User: The target is a glycoside hydrolase family 5 domain-containing protein from Agaricomycetes incertae sedis.

Target sequence: MDTHIYQMFSQSEVAYSDSQHIAAACAYSSTLSGFDLWLIVGEWTPAATDCAPYLNGRGIGSRYDGTYSGSTYVGSCTGLTGSASTFSDEYKTFLRQYWEAQAITFSSAAQGWLQWTWKTESADEWSYQAGLANGWIPQDPTDYLYPDICS

Starting nanobody, numbered sequentially: QVQLQESGGGLVQAGESLRLSCAASGGVSSLFSLGWFRQAPGKEREFVASIDIPVDFEYAMDFVKGRFTISRDNSKNTLYLQMNSLKPEDTAVYYCAADFLGFFSGYRDGYNYWGQGTQVTVSS

Predicted starting complex, target first:
Amino acid sequence: MDTHIYQMFSQSEVAYSDSQHIAAACAYSSTLSGFDLWLIVGEWTPAATDCAPYLNGRGIGSRYDGTYSGSTYVGSCTGLTGSASTFSDEYKTFLRQYWEAQAITFSSAAQGWLQWTWKTESADEWSYQAGLANGWIPQDPTDYLYPDICS
Amino acid sequence: QVQLQESGGGLVQAGESLRLSCAASGGVSSLFSLGWFRQAPGKEREFVASIDIPVDFEYAMDFVKGRFTISRDNSKNTLYLQMNSLKPEDTAVYYCAADFLGFFSGYRDGYNYWGQGTQVTVSS
Repeated sequence: MDTHIYQMFSQSEVAYSDSQHIAAACAYSSTLSGFDLWLIVGEWTPAATDCAPYLNGRGIGSRYDGTYSGSTYVGSCTGLTGSASTFSDEYKTFLRQYWEAQAITFSSAAQGWLQWTWKTESADEWSYQAGLANGWIPQDPTDYLYPDICS
Repeated sequence: QVQLQESGGGLVQAGESLRLSCAASGGVSSLFSLGWFRQAPGKEREFVASIDIPVDFEYAMDFVKGRFTISRDNSKNTLYLQMNSLKPEDTAVYYCAADFLGFFSGYRDGYNYWGQGTQVTVSS
């Protein structure tokens, strides 16, 4: 059995605060652990917005910045997608916390996880490789800075 | 599976208020969101407001912000929409909908479960 967990494909989810994204990640534990069959989380991401170019399709904007049809502006995508060199230290700290909340939850309540994706053309927040290089993904995926983040 | 039943629609004058109710029954631990949608004659259905249950997060679209308030009675599994300062353009069938985590497709399938709708008519 396989499930995919993302938090940016509805108007309400893109409007979550950083702490709400983290809380939502932790809240999946009861849903995932109640399942009797072998279950993995086969897609998930530390990205919290749909800002990444082409994520919603070629020529289609984001819910986060209100350029997706029928969406409402939440905030500017500047500094939330693209090169990690443009990400603030506060944003990178959130990415690490959100990554750890998901990894902790999916490791303990499911039988494994596969993060989407290893590398990207232009959206470092989606890139495992960029996360390792920039510190929002730990080199050892079980070596947490925030081991009690879902407690 | 989740079953949804709306009530509280009717005919009102512009500027008046209505309160819609949605009774949810059945349901499973995978329920992620309860929401209100509306559809005016000849128009596409549009999202109005929701509550995301794991984080107790209430969200409403800008076109109803300040006028409509979404709420939930957790003990009764009842979703409410308090609609104040109603305008003729709020005239529509209002639907309650549920969104749950899909385990077979590997993704949430969006709002898959729908009530039958309740008519709201606002006269000028």

Expert: All structures and binding outcomes here are predicted rather than measured.

User: What do F57V and F103K do to the nanobody?

Expert: Predicted affinity is about unchanged. Phe57 lies against target Ser12, Ala15, Tyr16 and Gln20, while the smaller valine reaches only Tyr16. Lys103 gives up hydrophobic contact with target Phe35 and Leu39 but makes a backbone hydrogen bond with His4, which may compensate. The starting design remains the reference.

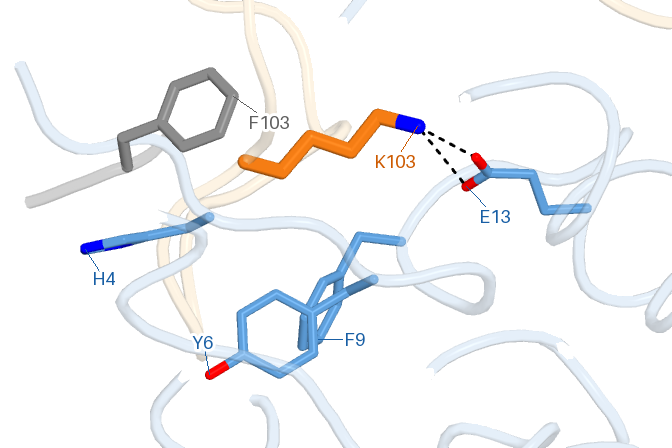
F103K near target His4, Tyr6, Phe9 and Glu13, with the old side chain gray, the new one orange and target residues blue. Throughout, dashed lines are the polar contacts of just the one model drawn; the text goes by what most predictions agree on, which may be fewer bonds.

User: What about D52T, F57N and Y59L?

Expert: Computed binding goes down sharply, and the variant has no reliable pose. These CDR2 mutations remove two aromatic rings, Asp52's hydrogen bonds to target Ser12 and Tyr16, and Tyr59's to target Gln11. Their separate costs are unknown.

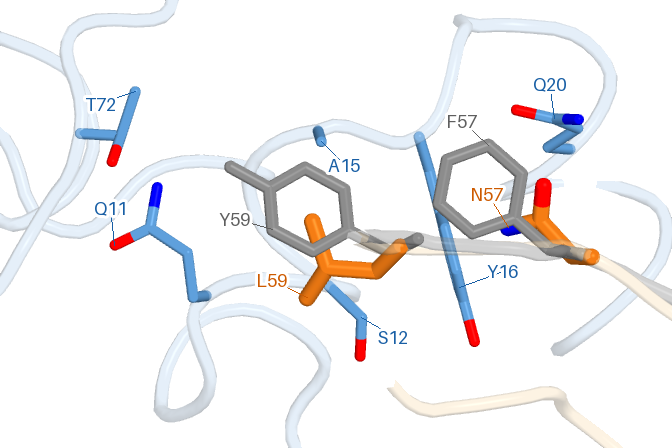
Y59L and F57N overlaid on the earlier pose, near target Gln11, Ser12, Ala15, Tyr16 and Gln20.

User: And F57T with R108K?

Expert: Predicted binding holds level. Thr57 only grazes target Gln20. Lys108 replaces the salt bridge to target Glu13 with backbone hydrogen bonding to Arg63 and Tyr68. Binder Ser50 and Met61 pick up target Ser12 and Ser71, possibly offsetting the losses.

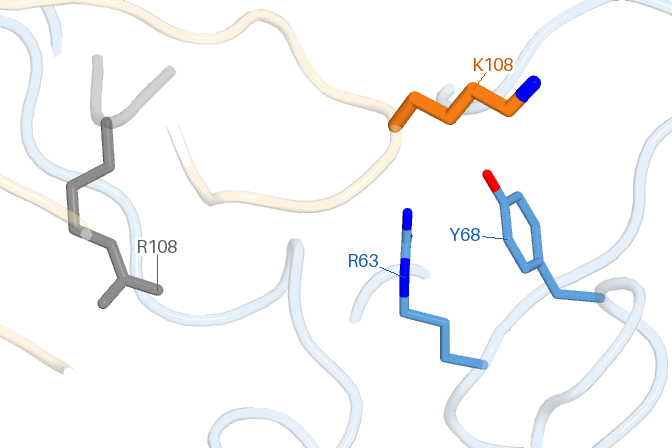
R108K beside target Arg63 and Tyr68.

User: How do D52N, F103Y and G106I fare?

Expert: The variant is a much poorer predicted binder and cannot be placed confidently. Asn52 removes the charge from a hydrogen-bonding position, Tyr103 adds a hydroxyl at a hydrophobic patch, and Ile106 stiffens CDR3. Any of these could contribute.

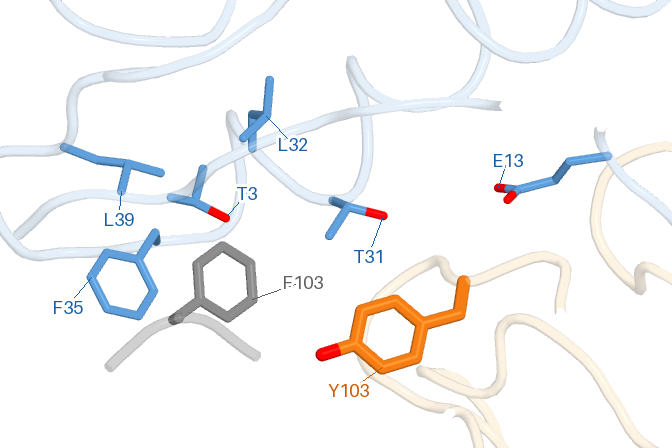
F103Y overlaid on the earlier pose, near target Thr31, Leu32, Phe35 and Leu39.

User: What happens with D52L and Y107F?

Expert: Predicted affinity falls. Leu52 cannot make aspartate's hydrogen bonds and rests against target Ala24 instead, while the ring at binder position 107 moves from target Tyr6 to Phe9. The pose shifts, and binder Val55 loses target Ala23 and Ala24. Asp52 may help hold CDR2 in place.

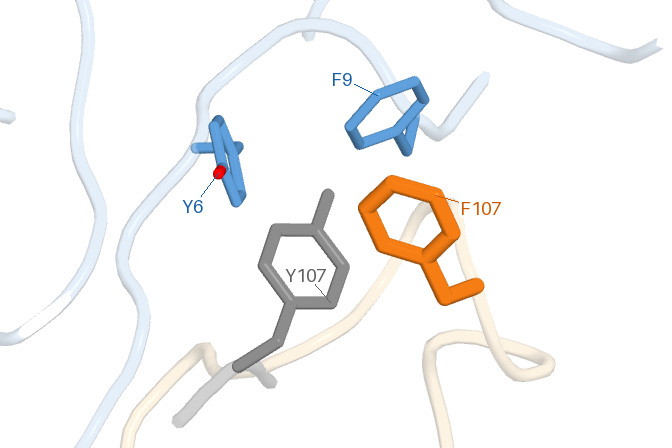
Y107F beside target Tyr6 and Phe9.

User: What about G106R with R108K?

Expert: The pair is expected to make little difference. Arg106 merely brushes target Phe9, and Lys108 has only faint contacts. The salt bridge to target Glu13 again disappears without evident cost, so it seems dispensable.

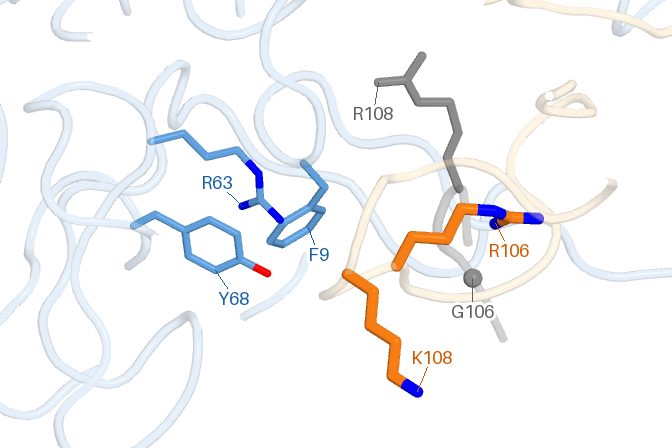
G106R and R108K near target Phe9, Arg63 and Tyr68.

User: And V55H with Y107P?

Expert: These are expected to hurt badly, and no dependable pose emerges. Val55 fits against target Tyr16, Ala23 and Ala24, where a larger, polar histidine may be awkward. Proline also removes the ring touching target Tyr6, so the cause is unresolved.

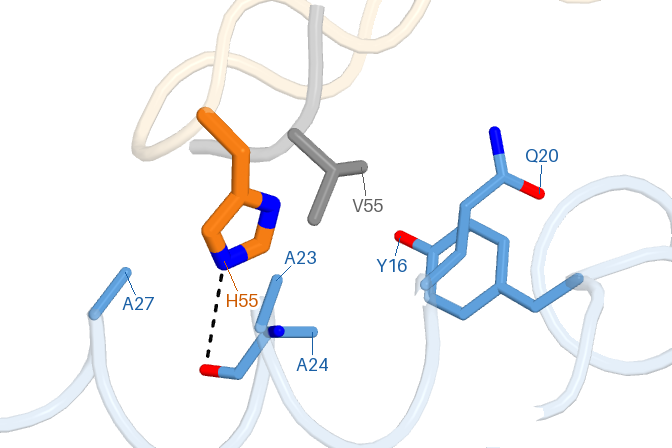
V55H near target Tyr16, Ala23 and Ala24.

User: What do Y59E and G106L do?

Expert: Computed binding goes down. Glu59 loses tyrosine's hydrogen bond to target Gln11 and its packing along that helix. Leu106 gains target His4, but the pose moves, separating binder Phe32 from target Tyr28 and binder Phe57 from target Gln20.

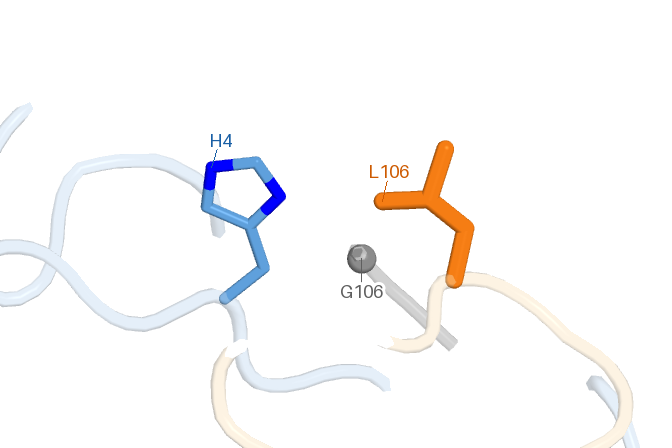
G106L beside target His4.

User: How about L101H, F104Y and R108H?

Expert: Predicted affinity barely moves. His101 packs and hydrogen-bonds with target Tyr28, where leucine had only light contacts elsewhere. Tyr104 skims target Met1 and Asp2, and His108 trades the Glu13 salt bridge for target Phe9. Gains and losses may cancel.

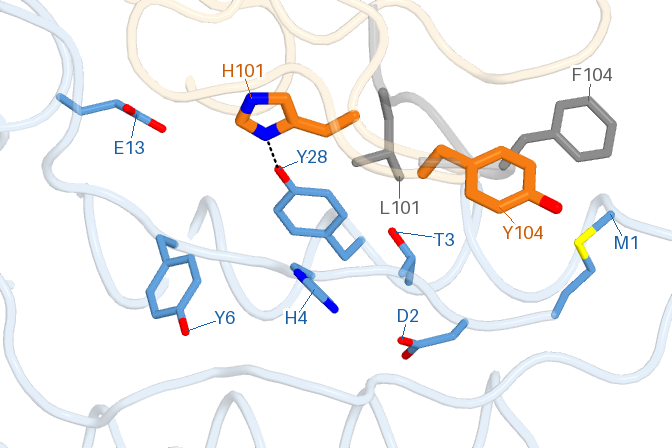
L101H and F104Y near target Met1, Asp2 and Tyr28.

User: And G102R with F104K?

Expert: Computed binding stays much the same. Arg102 keeps the backbone hydrogen bond to target Thr3 and adds one with His4, while Lys104 hardly engages. Backbone bonding may explain why such different side chains fit at 102. The reference is still the starting design.

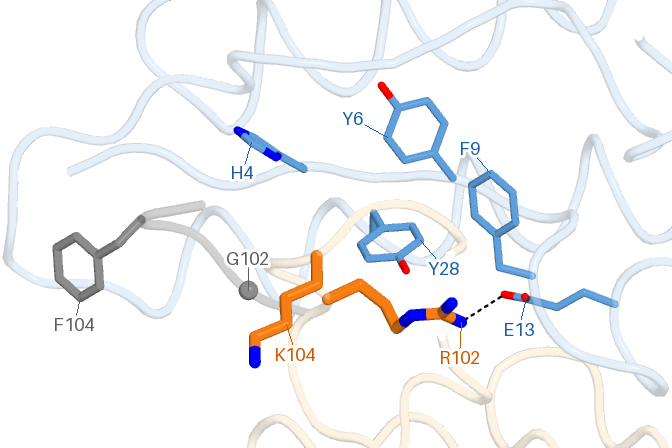
G102R and F104K near target His4, Tyr6 and Phe9.

User: What comes of P54L and G110P?

Expert: Predicted affinity rises, and this variant becomes the reference. Pro54 in CDR2 scarcely reached target Ala27, whereas leucine packs against both Ala27 and Tyr28. In CDR3, Pro110 meets target Phe9 and Ser10, where glycine had no lasting contact. Both plausibly bury more nonpolar surface, though neither is tested alone.

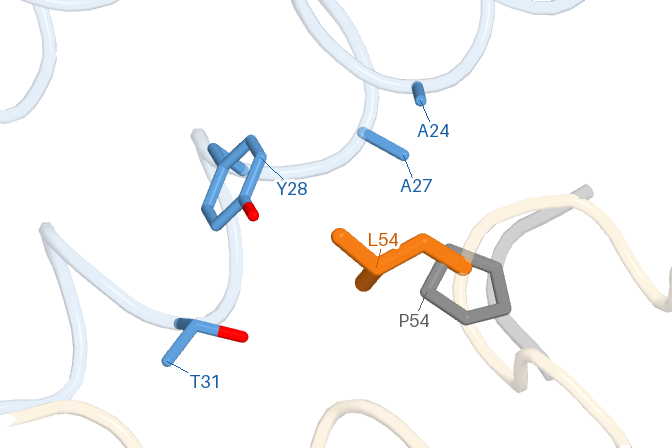
P54L beside target Ala24, Ala27, Tyr28 and Thr31.

User: From there, what about D52Y, L101I and F104I?

Expert: Predicted affinity falls steeply, with no trustworthy pose. A bulky tyrosine displaces Asp52's carboxylate, and isoleucine reshapes Leu101, which in this reference sits against target Thr3, Thr31 and Phe35. Phe104 had little contact to lose.

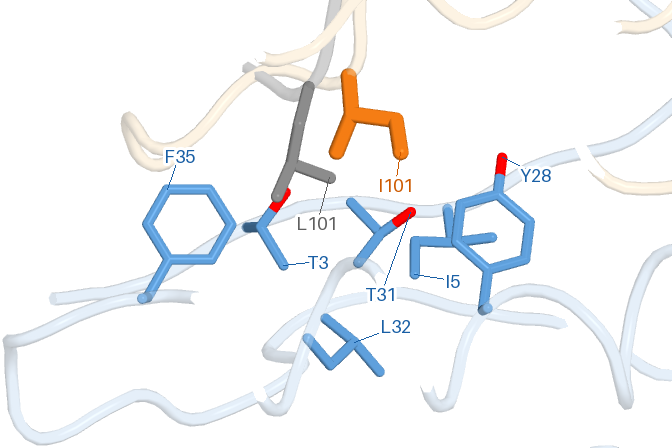
L101I near target Thr3, Thr31 and Phe35.

User: And Y59L, L101I and S105A?

Expert: This variant is a far poorer predicted binder. Leu59 loses target Ala15, and Ile101 exchanges target Thr3 and Phe35 for Tyr28. Position 105 stays marginal. Binder Phe32 and Phe47 also lose target Thr31 and Gln11, suggesting a looser fit.

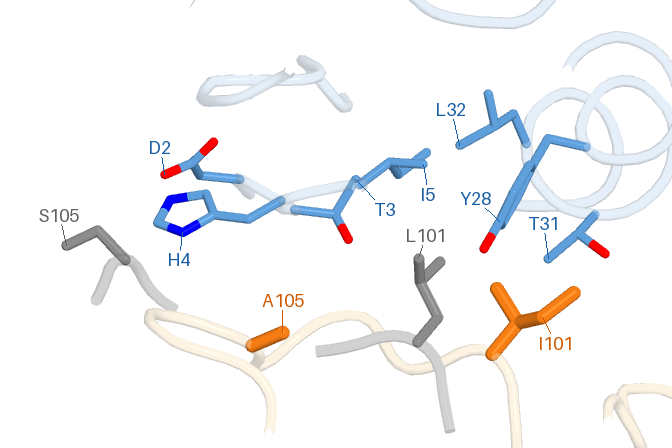
L101I and S105A near target Thr3, His4, Tyr28 and Thr31.

User: What about S30K with Y59H?

Expert: Computed binding goes down a long way. Lys30 in CDR1 remains peripheral. His59 keeps target Gln11 and Ser12 but misses Ala15, and binder Gly106 loses its backbone hydrogen bond to target His4. Tyrosine's longer reach may matter, although these small changes hardly explain so large a drop.

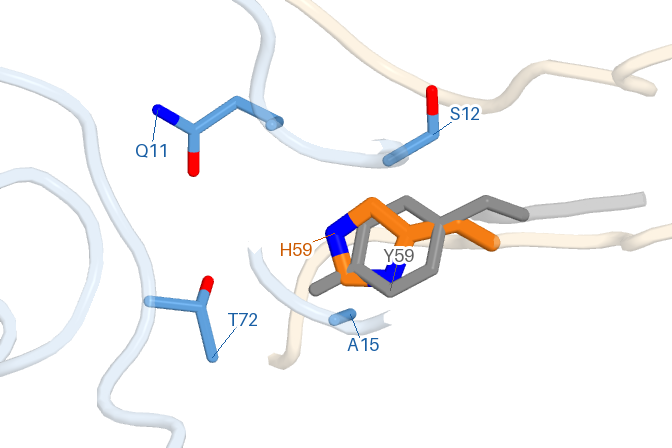
Y59H beside target Gln11, Ser12 and Ala15.

User: How do S30R, G102T and Y107P fare?

Expert: Together they are expected to help, giving a new reference. Arg30 lies against target Phe35, which serine only grazed, and Thr102 retains the backbone bond to target Thr3. Position 107 has no stable contact before or after. Binder Phe104 gains target Met1, while Gly106 loses its bond to target His4. Proline's acceptance here points toward His55 in the earlier V55H and Y107P variant, though the background differs.

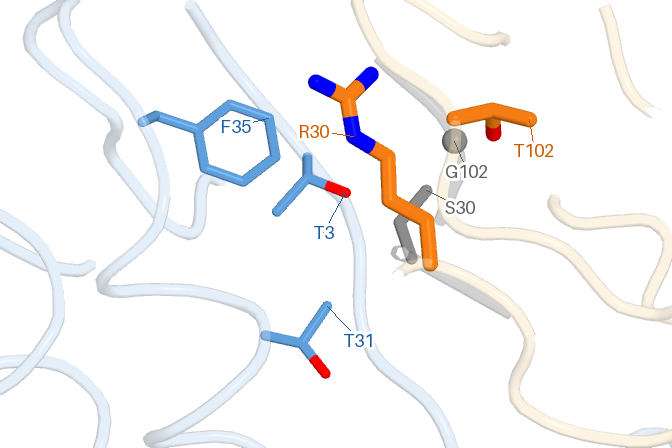
S30R and G102T near target Thr3, Thr31 and Phe35.

User: And F32I with F100V?

Expert: The variant is a better predicted binder and takes over as the reference. Ile32 keeps target Tyr28 but drops Thr31, and position 100 stays out of contact. Smaller side chains may let the loops resettle: binder Ser50 and Asp62 gain hydrogen bonds to target Ser12 and Thr72, and Leu101 reaches target Ile5. Binder Phe104 and Pro110 lose target Met1 and Ser10.

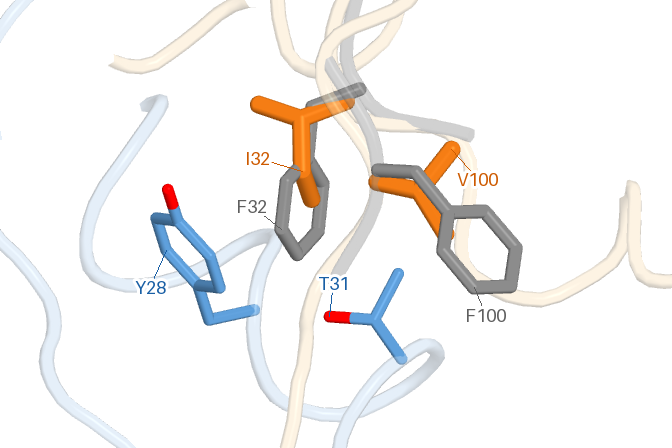
F32I and F100V with target Tyr28 and Thr31.

User: What do R30S and F57Y do?

Expert: Predicted affinity is essentially level, so the reference stands. Ser30 largely releases target Phe35, and Tyr57 keeps target Ser12, Tyr16 and Gln20 but not Ala15. Elsewhere, new packing on target Leu37 and Met1 may balance lost contacts with Thr72 and Thr3.

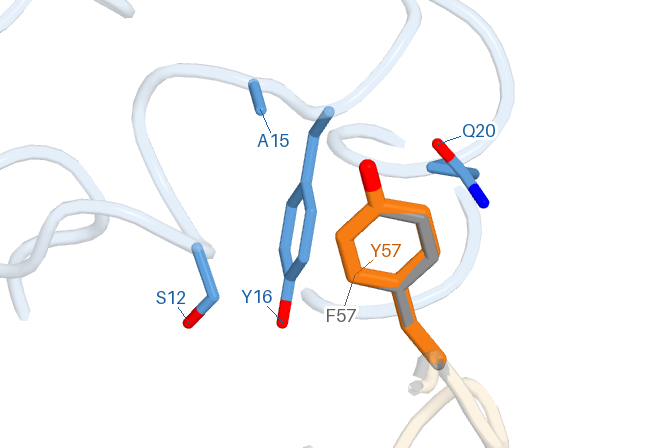
F57Y beside target Ser12, Ala15, Tyr16 and Gln20.

User: And R30G with F103L?

Expert: Computed binding shows no clear change, and neither mutation is kept. Leu103 covers the same target Met1, Phe35 and Leu39 as phenylalanine. Gly30 abandons target Phe35, again suggesting that Arg30 is not essential.

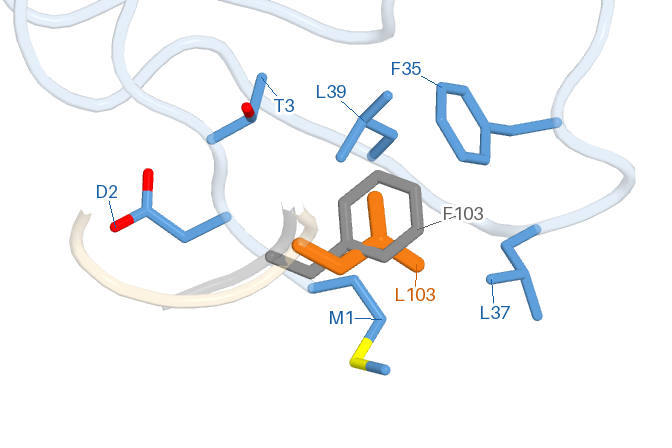
F103L near target Met1, Phe35 and Leu39.

User: Which design is best overall, and what does this target want?

Expert: The best carries S30R, F32I, P54L, F100V, G102T, Y107P and G110P, and is a far better predicted binder than the start.

Its sequence: QVQLQESGGGLVQAGESLRLSCAASGGVSRLISLGWFRQAPGKEREFVASIDILVDFEYAMDFVKGRFTISRDNSKNTLYLQMNSLKPEDTAVYYCAADVLTFFSGPRDPYNYWGQGTQVTVSS

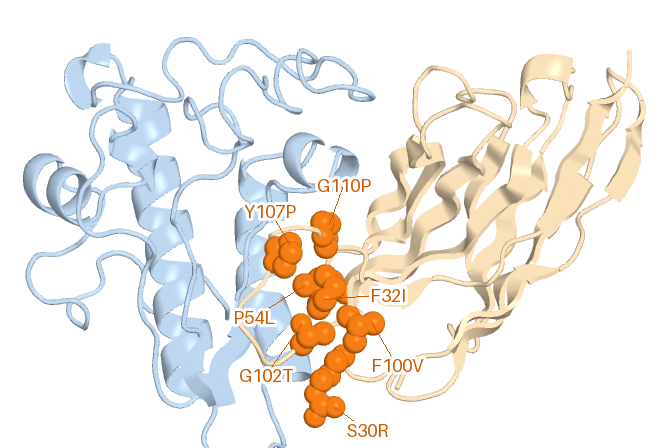
The final complex, with the target pale blue, the binder pale orange and mutated side chains as orange spheres.

The predictions favor a CDR2 anchored by Asp52, hydrogen-bonding to target Ser12 and Tyr16, and by Tyr59 lying along target Gln11, Ser12 and Ala15. Beside them, they favor aliphatic side chains: Val55 against target Tyr16, Ala23 and Ala24, and Leu54 and Ile32 against target Tyr28.

In CDR3, they favor Leu101 near target Thr3, Ile5 and Thr31, backbone bonding from position 102 to target Thr3, and Pro110 against target Phe9. Phenylalanine or leucine at 103 covers target Phe35 and Leu39. Binder positions 30, 57, 103 and 108 appear tolerant, and the salt bridge to target Glu13 looks optional.

The changes to avoid are replacing Asp52 or Tyr59, histidine at 55 and isoleucine at 101. Each lowers predicted binding in every variant containing it, though always alongside other mutations.